Scientist: The target is a DUF6231 family protein from Plasticicumulans sp.: MPISPIDLPAGACGPFANECSDWLRACAPGRLLLLGDAGGLTLPPGTEVDARADASALAADARYDAVLIRGLPELLDRRAGAALLARARDRLAPECLAVLPRPCWDEGAVLGLGYTLRARAPAALLGHFAIASYKSVPDWFNSKFWAHPERWQP

The starting minibinder is: SLKEKLKKVVEKLDDVLSSLKGLSKEDKESIKAFKNRVKQFIAQEIDKLSFEQLISVMKEIAELYLPDKYAKIIIEVLDSFLQ

Backbone model:
Amino acid sequence: MPISPIDLPAGACGPFANECSDWLRACAPGRLLLLGDAGGLTLPPGTEVDARADASALAADARYDAVLIRGLPELLDRRAGAALLARARDRLAPECLAVLPRPCWDEGAVLGLGYTLRARAPAALLGHFAIASYKSVPDWFNSKFWAHPERWQP
Amino acid sequence: SLKEKLKKVVEKLDDVLSSLKGLSKEDKESIKAFKNRVKQFIAQEIDKLSFEQLISVMKEIAELYLPDKYAKIIIEVLDSFLQ
Repeated sequence: MPISPIDLPAGACGPFANECSDWLRACAPGRLLLLGDAGGLTLPPGTEVDARADASALAADARYDAVLIRGLPELLDRRAGAALLARARDRLAPECLAVLPRPCWDEGAVLGLGYTLRARAPAALLGHFAIASYKSVPDWFNSKFWAHPERWQP
Repeated sequence: SLKEKLKKVVEKLDDVLSSLKGLSKEDKESIKAFKNRVKQFIAQEIDKLSFEQLISVMKEIAELYLPDKYAKIIIEVLDSFLQ
């Protein structure tokens, strides 16, 4: 069952501070990477926060329990933002939440990157990735296009 | 059925991508990334989205992953399934 995104009125959400805080409380990560804007967040007790202005100094093998991405200049460029969001999804954490400004990002682009919509507002979208929600590739995808099914894993 | 419609789309995309000539190494890597993202996207969303929504997001994937010249070709193919 898909999670339906929450519609918020114009100007109500700011940078989704309440929604991000709710996710952090539900996730209760041991170790959080916070990329960008920390404003208005309520952190769960016991969470170790690695707060950074950007991803440039992260070790290649850095791993976290959750990543929150908010207010980064890279998110204003679709290619740079897509690379960051893919790195987060593929390498940094099994739980990722990102505040994605409009109009750079639309709902289709969020879904195309492998995130689901958690909330939307006139100025931004809230995208969520959880590795636990990934589904098996259907058997009927065994065409020439996907001739090597053993390589289809992320 | 939705599955049958998507199989036709995938087969057409395969035909078009297989016909491309003069691909650089970077172009080939971009096409591989596009194929992998489309596979994962369909696996995640086939039970949640209409055919039209699936096509619309595949166009976004093409714009995100393919050089503009190939993205335009793929988008035209995908649009043909919405007629």

Colleague: Every structure and outcome here comes from computational prediction, with nothing measured in a lab.

Scientist: The first mutant is Leu6→Ile, where the binder's first helix rests on target Trp140. Suppose I claim it is predicted to bind better than the starting design, our reference. Do you agree?

Colleague: No, it's predicted to be about equal, so the reference stays. Ile6 only grazes Trp140, suggesting that close packing here is dispensable.

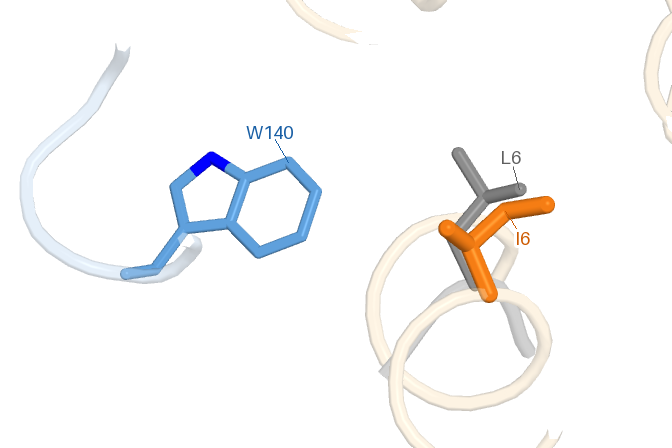
Leu6→Ile beside target Trp140, with the old side chain gray, the new one orange and target residues blue. The close-ups each come from a single predicted structure, whose polar contacts are dashed; the text goes by what most predictions agree on, which may be fewer bonds.

Scientist: In the third helix, Val57 packs against target Gly108 and Leu111, while Glu63 brushes target Arg78 and Arg79. Would Val57→Trp + Glu63→Met be predicted to bind less well?

Colleague: Yes, less well, and it has no reliable modelled pose. Tryptophan may be too bulky there, but either mutation could be responsible.

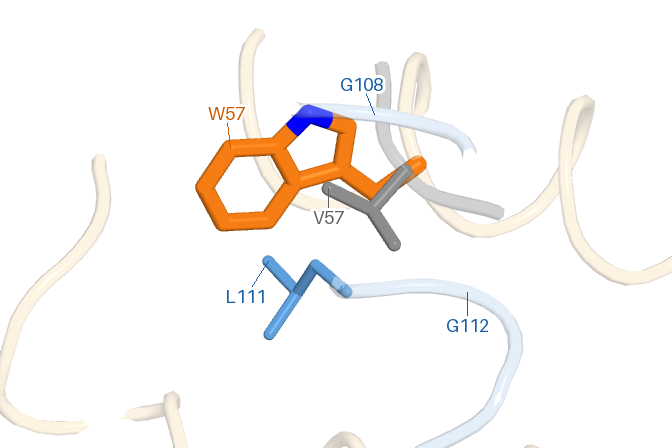
Val57→Trp with target Gly108, Leu111 and Gly112.

Scientist: Asp68→Ser changes a fourth-helix residue salt-bridged to target Arg79. Is the predicted effect enhancing, neutral or detrimental?

Colleague: Neutral, and it isn't kept. Ser68 hardly reaches Arg79, so that bridge apparently contributes little.

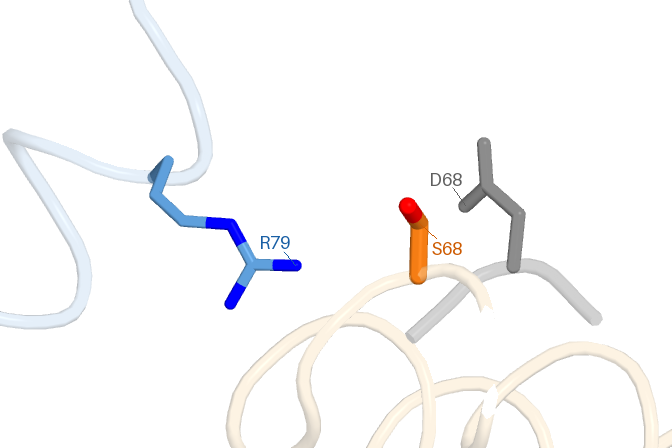
Asp68→Ser with target Arg79.

Scientist: Val10, in the first helix, sits against target Phe145 and Trp146. Say I claim Val10→Ser improves predicted binding.

Colleague: I disagree; it's predicted to be about equal, leaving the reference unchanged. Ser10 loses Phe145 but retains Trp146, so a small side chain seems sufficient.

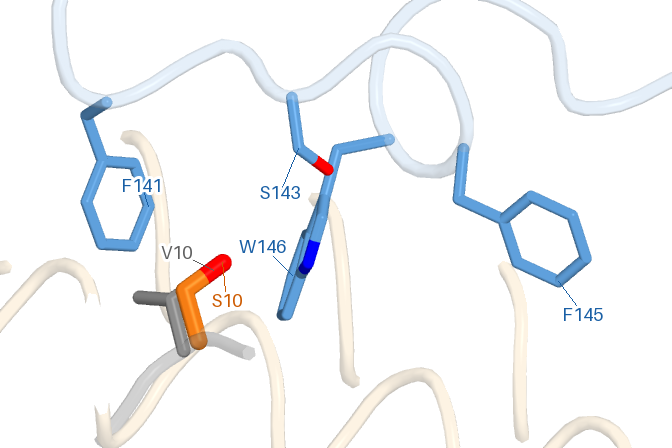
Val10→Ser with target Phe141, Phe145 and Trp146.

Scientist: Next is Arg37→Phe + Val38→Ile + Lys39→Leu + Lys48→Ile. In the second helix, Arg37 hydrogen-bonds to the target's Gly112 backbone, Val38 meets its Trp146, and Lys39 lies along its Val137, Phe141 and Trp146. Loop residue Lys48 skims target Pro2. Would predicted binding weaken?

Colleague: Yes, and no convincing complex is predicted. Phenylalanine cannot make arginine's side-chain hydrogen bonds, though that mutation isn't isolated.

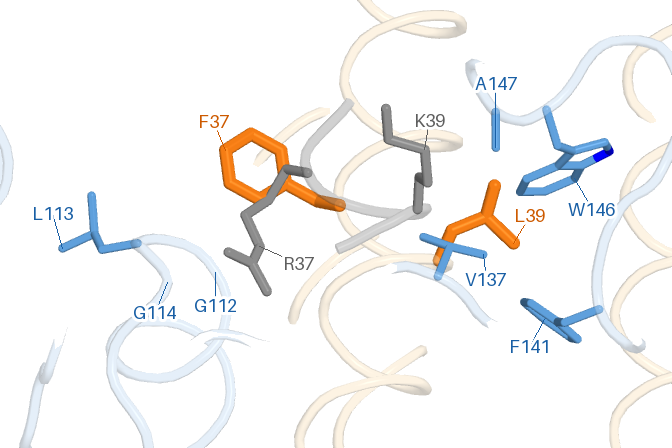
Lys39→Leu and Arg37→Phe with target Gly112, Val137, Phe141 and Trp146.

Scientist: How would you classify Lys3→Glu + Gln40→Trp + Gln44→Arg + Val57→Thr? Lys3 contacts target Trp140, and Val57 target Gly108 and Leu111. In the second helix, Gln40 grazes target Tyr134, while Gln44 packs on it and hydrogen-bonds to the target's Lys135 backbone.

Colleague: Detrimental in the prediction, with the placement left uncertain. Arg44 might repel Lys135, but the causes can't be separated.

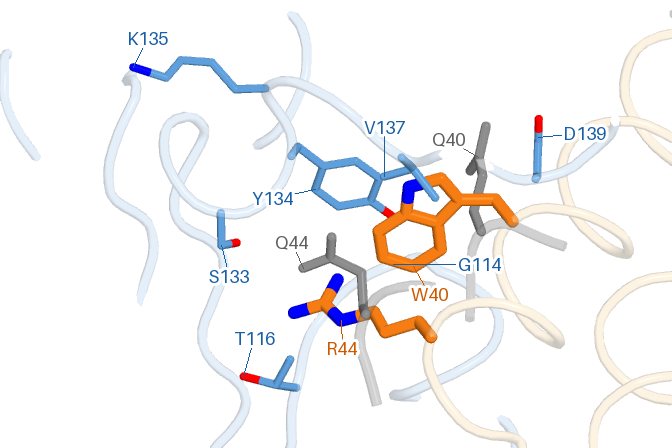
Gln44→Arg and Gln40→Trp with target Tyr134, Lys135 and Val137.

Scientist: Take Gln44→Asp alone, at that contact with target Tyr134 and Lys135. I claim it's a better predicted binder. Agreed?

Colleague: Agreed, it's predicted to bind far better and becomes the reference. Asp44 keeps both contacts, and binder Gln40 gains a hydrogen bond to the Lys135 backbone, although binder Asp47 loses its salt bridge to that lysine. A short, negative side chain probably suits this positive neighbourhood.

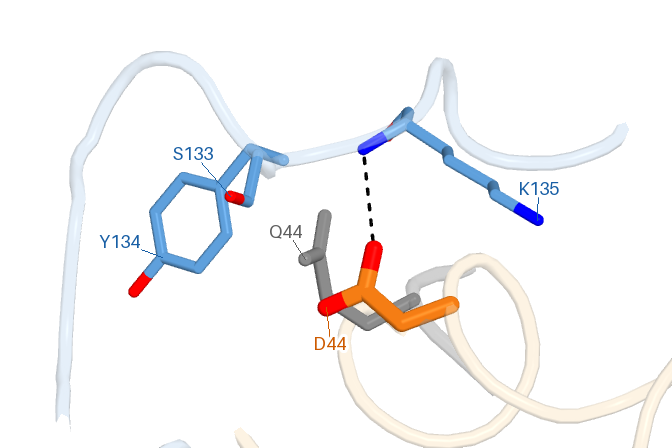
Gln44→Asp with target Ser133, Tyr134 and Lys135.

Scientist: Next door, Glu45 only just reaches target Leu111. Would Glu45→Tyr be expected to bind less well than the new reference?

Colleague: Yes, predicted binding is weaker. Tyr45 packs against Leu111, but binder Asp44 loses target Tyr134, so the ring may displace its neighbour.

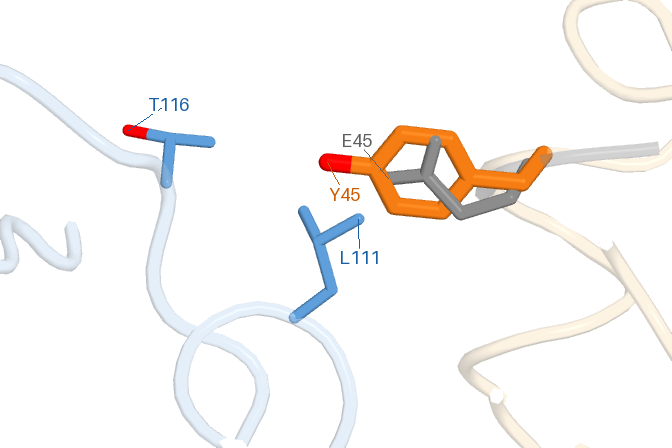
Glu45→Tyr with target Leu111 and Thr116.

Scientist: Now classify Lys7→Phe + Leu20→Lys + Ile31→Tyr + Arg37→Gln. Lys7 rests on target Trp140. Ile31 packs on target Trp152, which loop residue Leu20 brushes. Arg37 contacts the target's Gly112 backbone and Leu113.

Colleague: It's predicted to be detrimental. Gln37 keeps the backbone hydrogen bond, but Phe7 scarcely meets Trp140, and Lys20 and Tyr31 make no lasting contact. Poorer coverage of the tryptophans may explain it.

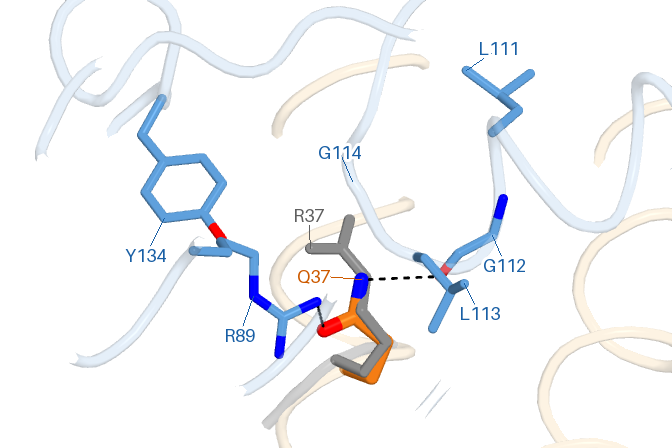
Arg37→Gln with target Arg89, Gly112 and Leu113.

Scientist: Ser18 grazes target Arg151, and Gln40 now engages target Tyr134 and the Lys135 backbone. My claim is that Ser18→Arg + Gln40→Trp binds better in the prediction.

Colleague: I disagree; it's predicted to be far worse, with no dependable pose. Repulsion from Arg151 or loss of Gln40's hydrogen bond could contribute.

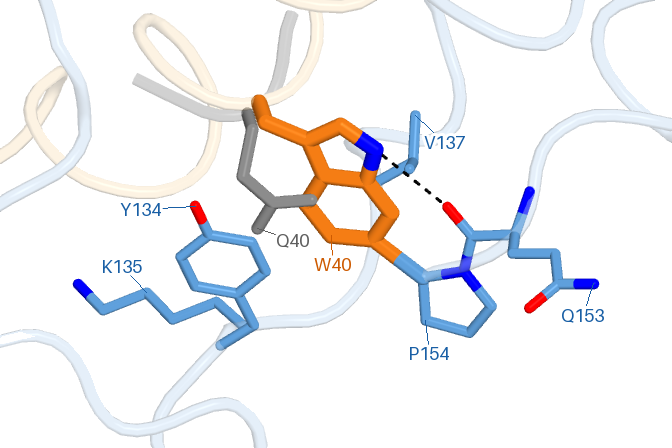
Gln40→Trp with target Tyr134, Lys135 and Val137.

Scientist: Arg37 contacts target Gly112 and Leu113, close to the like-charged target Arg89. Would Arg37→Thr alone lower predicted affinity?

Colleague: Yes, greatly, and the binder no longer settles convincingly. Arginine's reach and hydrogen bonding probably outweigh the repulsion, and threonine also suits helices less.

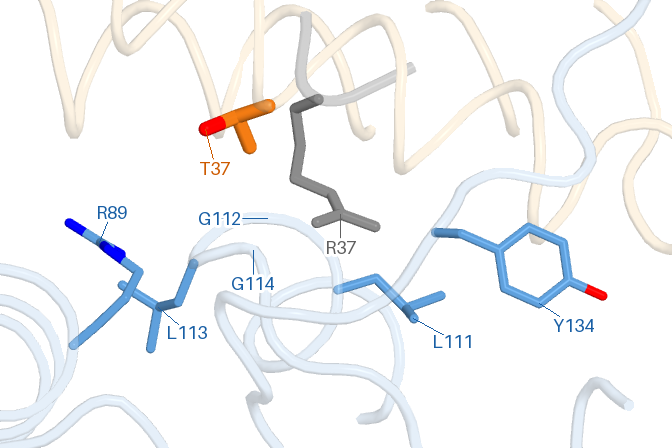
Arg37→Thr with target Arg89, Gly112 and Leu113.

Scientist: Asp44→Met revisits the contact with target Tyr134 and the Lys135 backbone. Enhancing, neutral or detrimental?

Colleague: Strongly detrimental, as modelled. Met44 still packs against Tyr134 but loses the hydrogen bond. Since glutamine made that bond and also trailed aspartate, charge or shortness probably matters too.

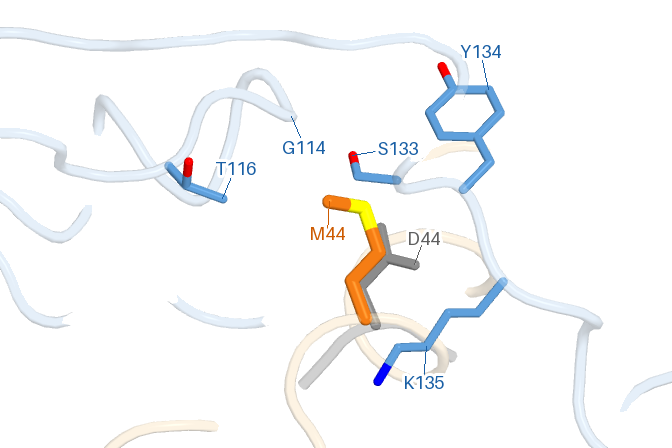
Asp44→Met with target Tyr134 and Lys135.

Scientist: Gln40→Asp + Val57→Arg alters contacts with target Tyr134 and Lys135, and with target Leu111, respectively. Suppose I claim a predicted improvement.

Colleague: I disagree; predicted binding is far worse, without a trustworthy pose. Arginine may fit poorly against nonpolar Leu111, or aspartate may fall short of glutamine's contacts.

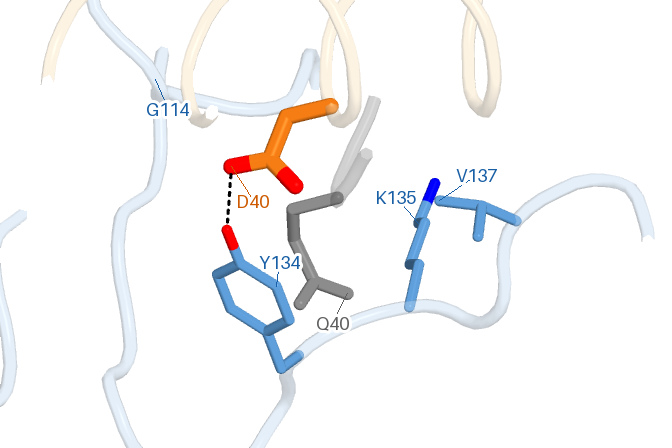
Gln40→Asp with target Tyr134, Lys135 and Val137.

Scientist: Consider Leu13→Phe + Lys28→Arg + Tyr65→Trp + Asp68→Tyr. Leu13 packs on target Trp146, Lys28 skims target Trp152 and Gln153, Tyr65 hydrogen-bonds to target Arg89, and Asp68 pairs with target Arg79. Would it be expected to bind less well?

Colleague: Yes, far less well in the prediction, and its placement is unresolved. Every replacement is larger, so crowding is plausible.

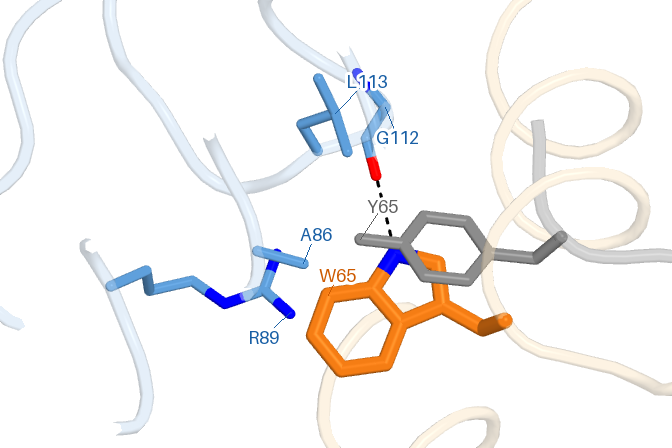
Tyr65→Trp with target Ala86, Arg89 and Leu113.

Scientist: Val10 now nestles among target Trp140, Phe141 and Trp146. How do you classify Val10→Phe?

Colleague: Detrimental to predicted binding. Phe10 retains Phe141 and Trp146, but both it and binder Ile42 lose Trp140. With serine tolerated earlier, the ring is probably too big.

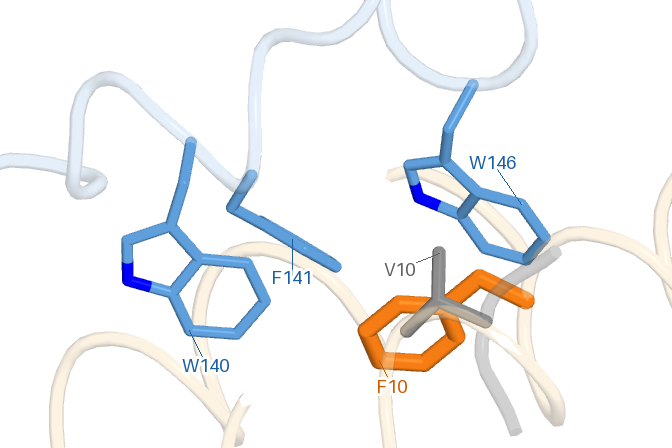
Val10→Phe with target Trp140, Phe141 and Trp146.

Scientist: In the third helix, Leu64 packs against target Ala82, Trp105, Gly112 and Leu113, and Tyr65 hydrogen-bonds to target Arg89. I claim Leu64→Asn + Tyr65→Glu is a better predicted binder.

Colleague: Agreed, it's predicted to bind better and becomes the reference. Asn64 hydrogen-bonds to the Gly112 backbone, and Glu65 forms a salt bridge with Arg89. These matched polar contacts may outweigh the loss of backbone hydrogen bonds from binder Arg37 and Gln40, though neither mutation is isolated.

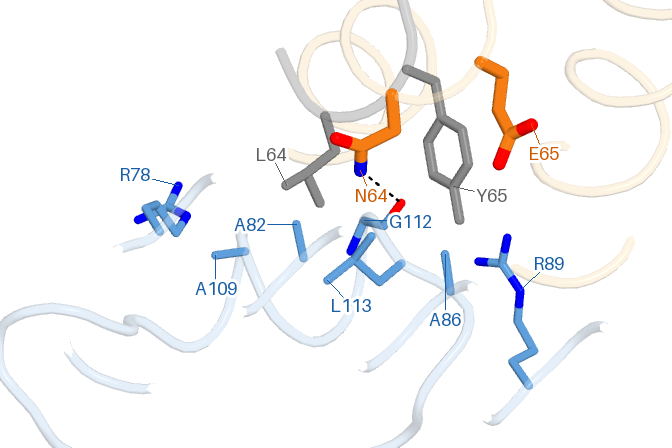
Leu64→Asn and Tyr65→Glu with target Arg89, Gly112 and Leu113.

Scientist: Then Asp14→Asn + Lys35→Leu + Gln40→Trp + Glu45→Tyr. Asp14 touches target Phe145 and Trp146, Lys35 target Trp146 and Trp152, Gln40 target Tyr134, and Glu45 target Leu111. Would predicted binding fall?

Colleague: No, it's predicted to improve, making this the reference. Asn14 keeps Phe145, Leu35 lies against both tryptophans, and Trp40 only brushes target Lys135. Tyr45 packs on target Pro2, Leu111 and Thr116, and binder Asp44 and Lys48 also engage Pro2. Added nonpolar packing may help, but no single mutation earns the credit. Tyr45 and Trp40 both appeared in poorer mutants, so context seems to matter.

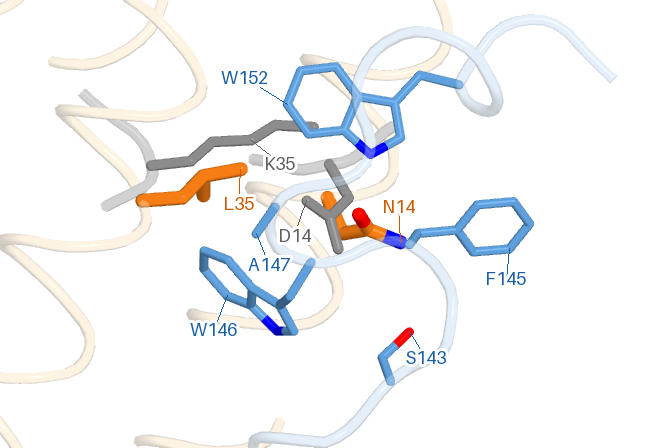
Lys35→Leu and Asp14→Asn with target Phe145, Trp146 and Trp152.

Scientist: Which design is best overall?

Colleague: That last one, which also carries Gln44→Asp and Leu64→Asn + Tyr65→Glu. It has a confidently modelled interface and is predicted to bind far better than the start: SLKEKLKKVVEKLNDVLSSLKGLSKEDKESIKAFLNRVKWFIADYIDKLSFEQLISVMKEIAENELPDKYAKIIIEVLDSFLQ

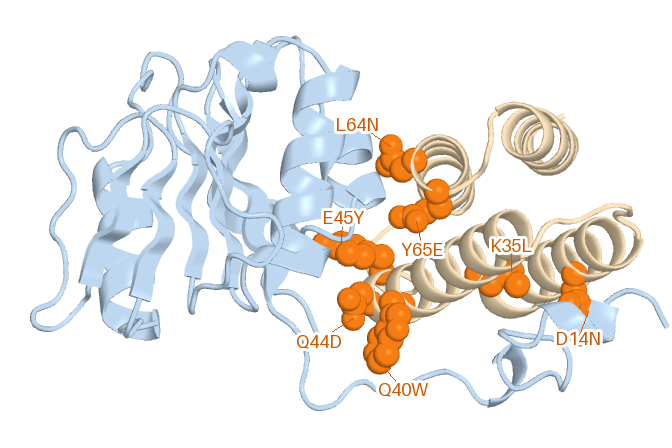
The final complex, with the target pale blue, the binder pale orange and side chains that differ from the start as orange spheres.

Scientist: So what does this target want from a binder?

Colleague: The predictions favor covering its aromatic patch of Trp140, Phe141, Phe145, Trp146 and Trp152 mainly with aliphatic side chains, such as binder Leu6, Val10, Ile31, Leu35 and Ile42, and the stem of Lys39. Around target Leu111 and Gly112, they favor nonpolar packing from binder Phe41, Val57 and Ile61, with Tyr45 fitting only in its final company.

Among polar positions, the clearest predicted preferences are aspartate at binder position 44 and a long arginine at 37, which ends up salt-bridged to target Asp90. Binder Asn64 and Glu65 are favored together, bonding to the target's Gly112 backbone and Arg89, while Glu60 pairs with target Arg78.

The predictions argue against phenylalanine at binder position 10, threonine at 37 and methionine at 44. Replacing Val57 also looks risky, although that evidence comes only from combined mutations.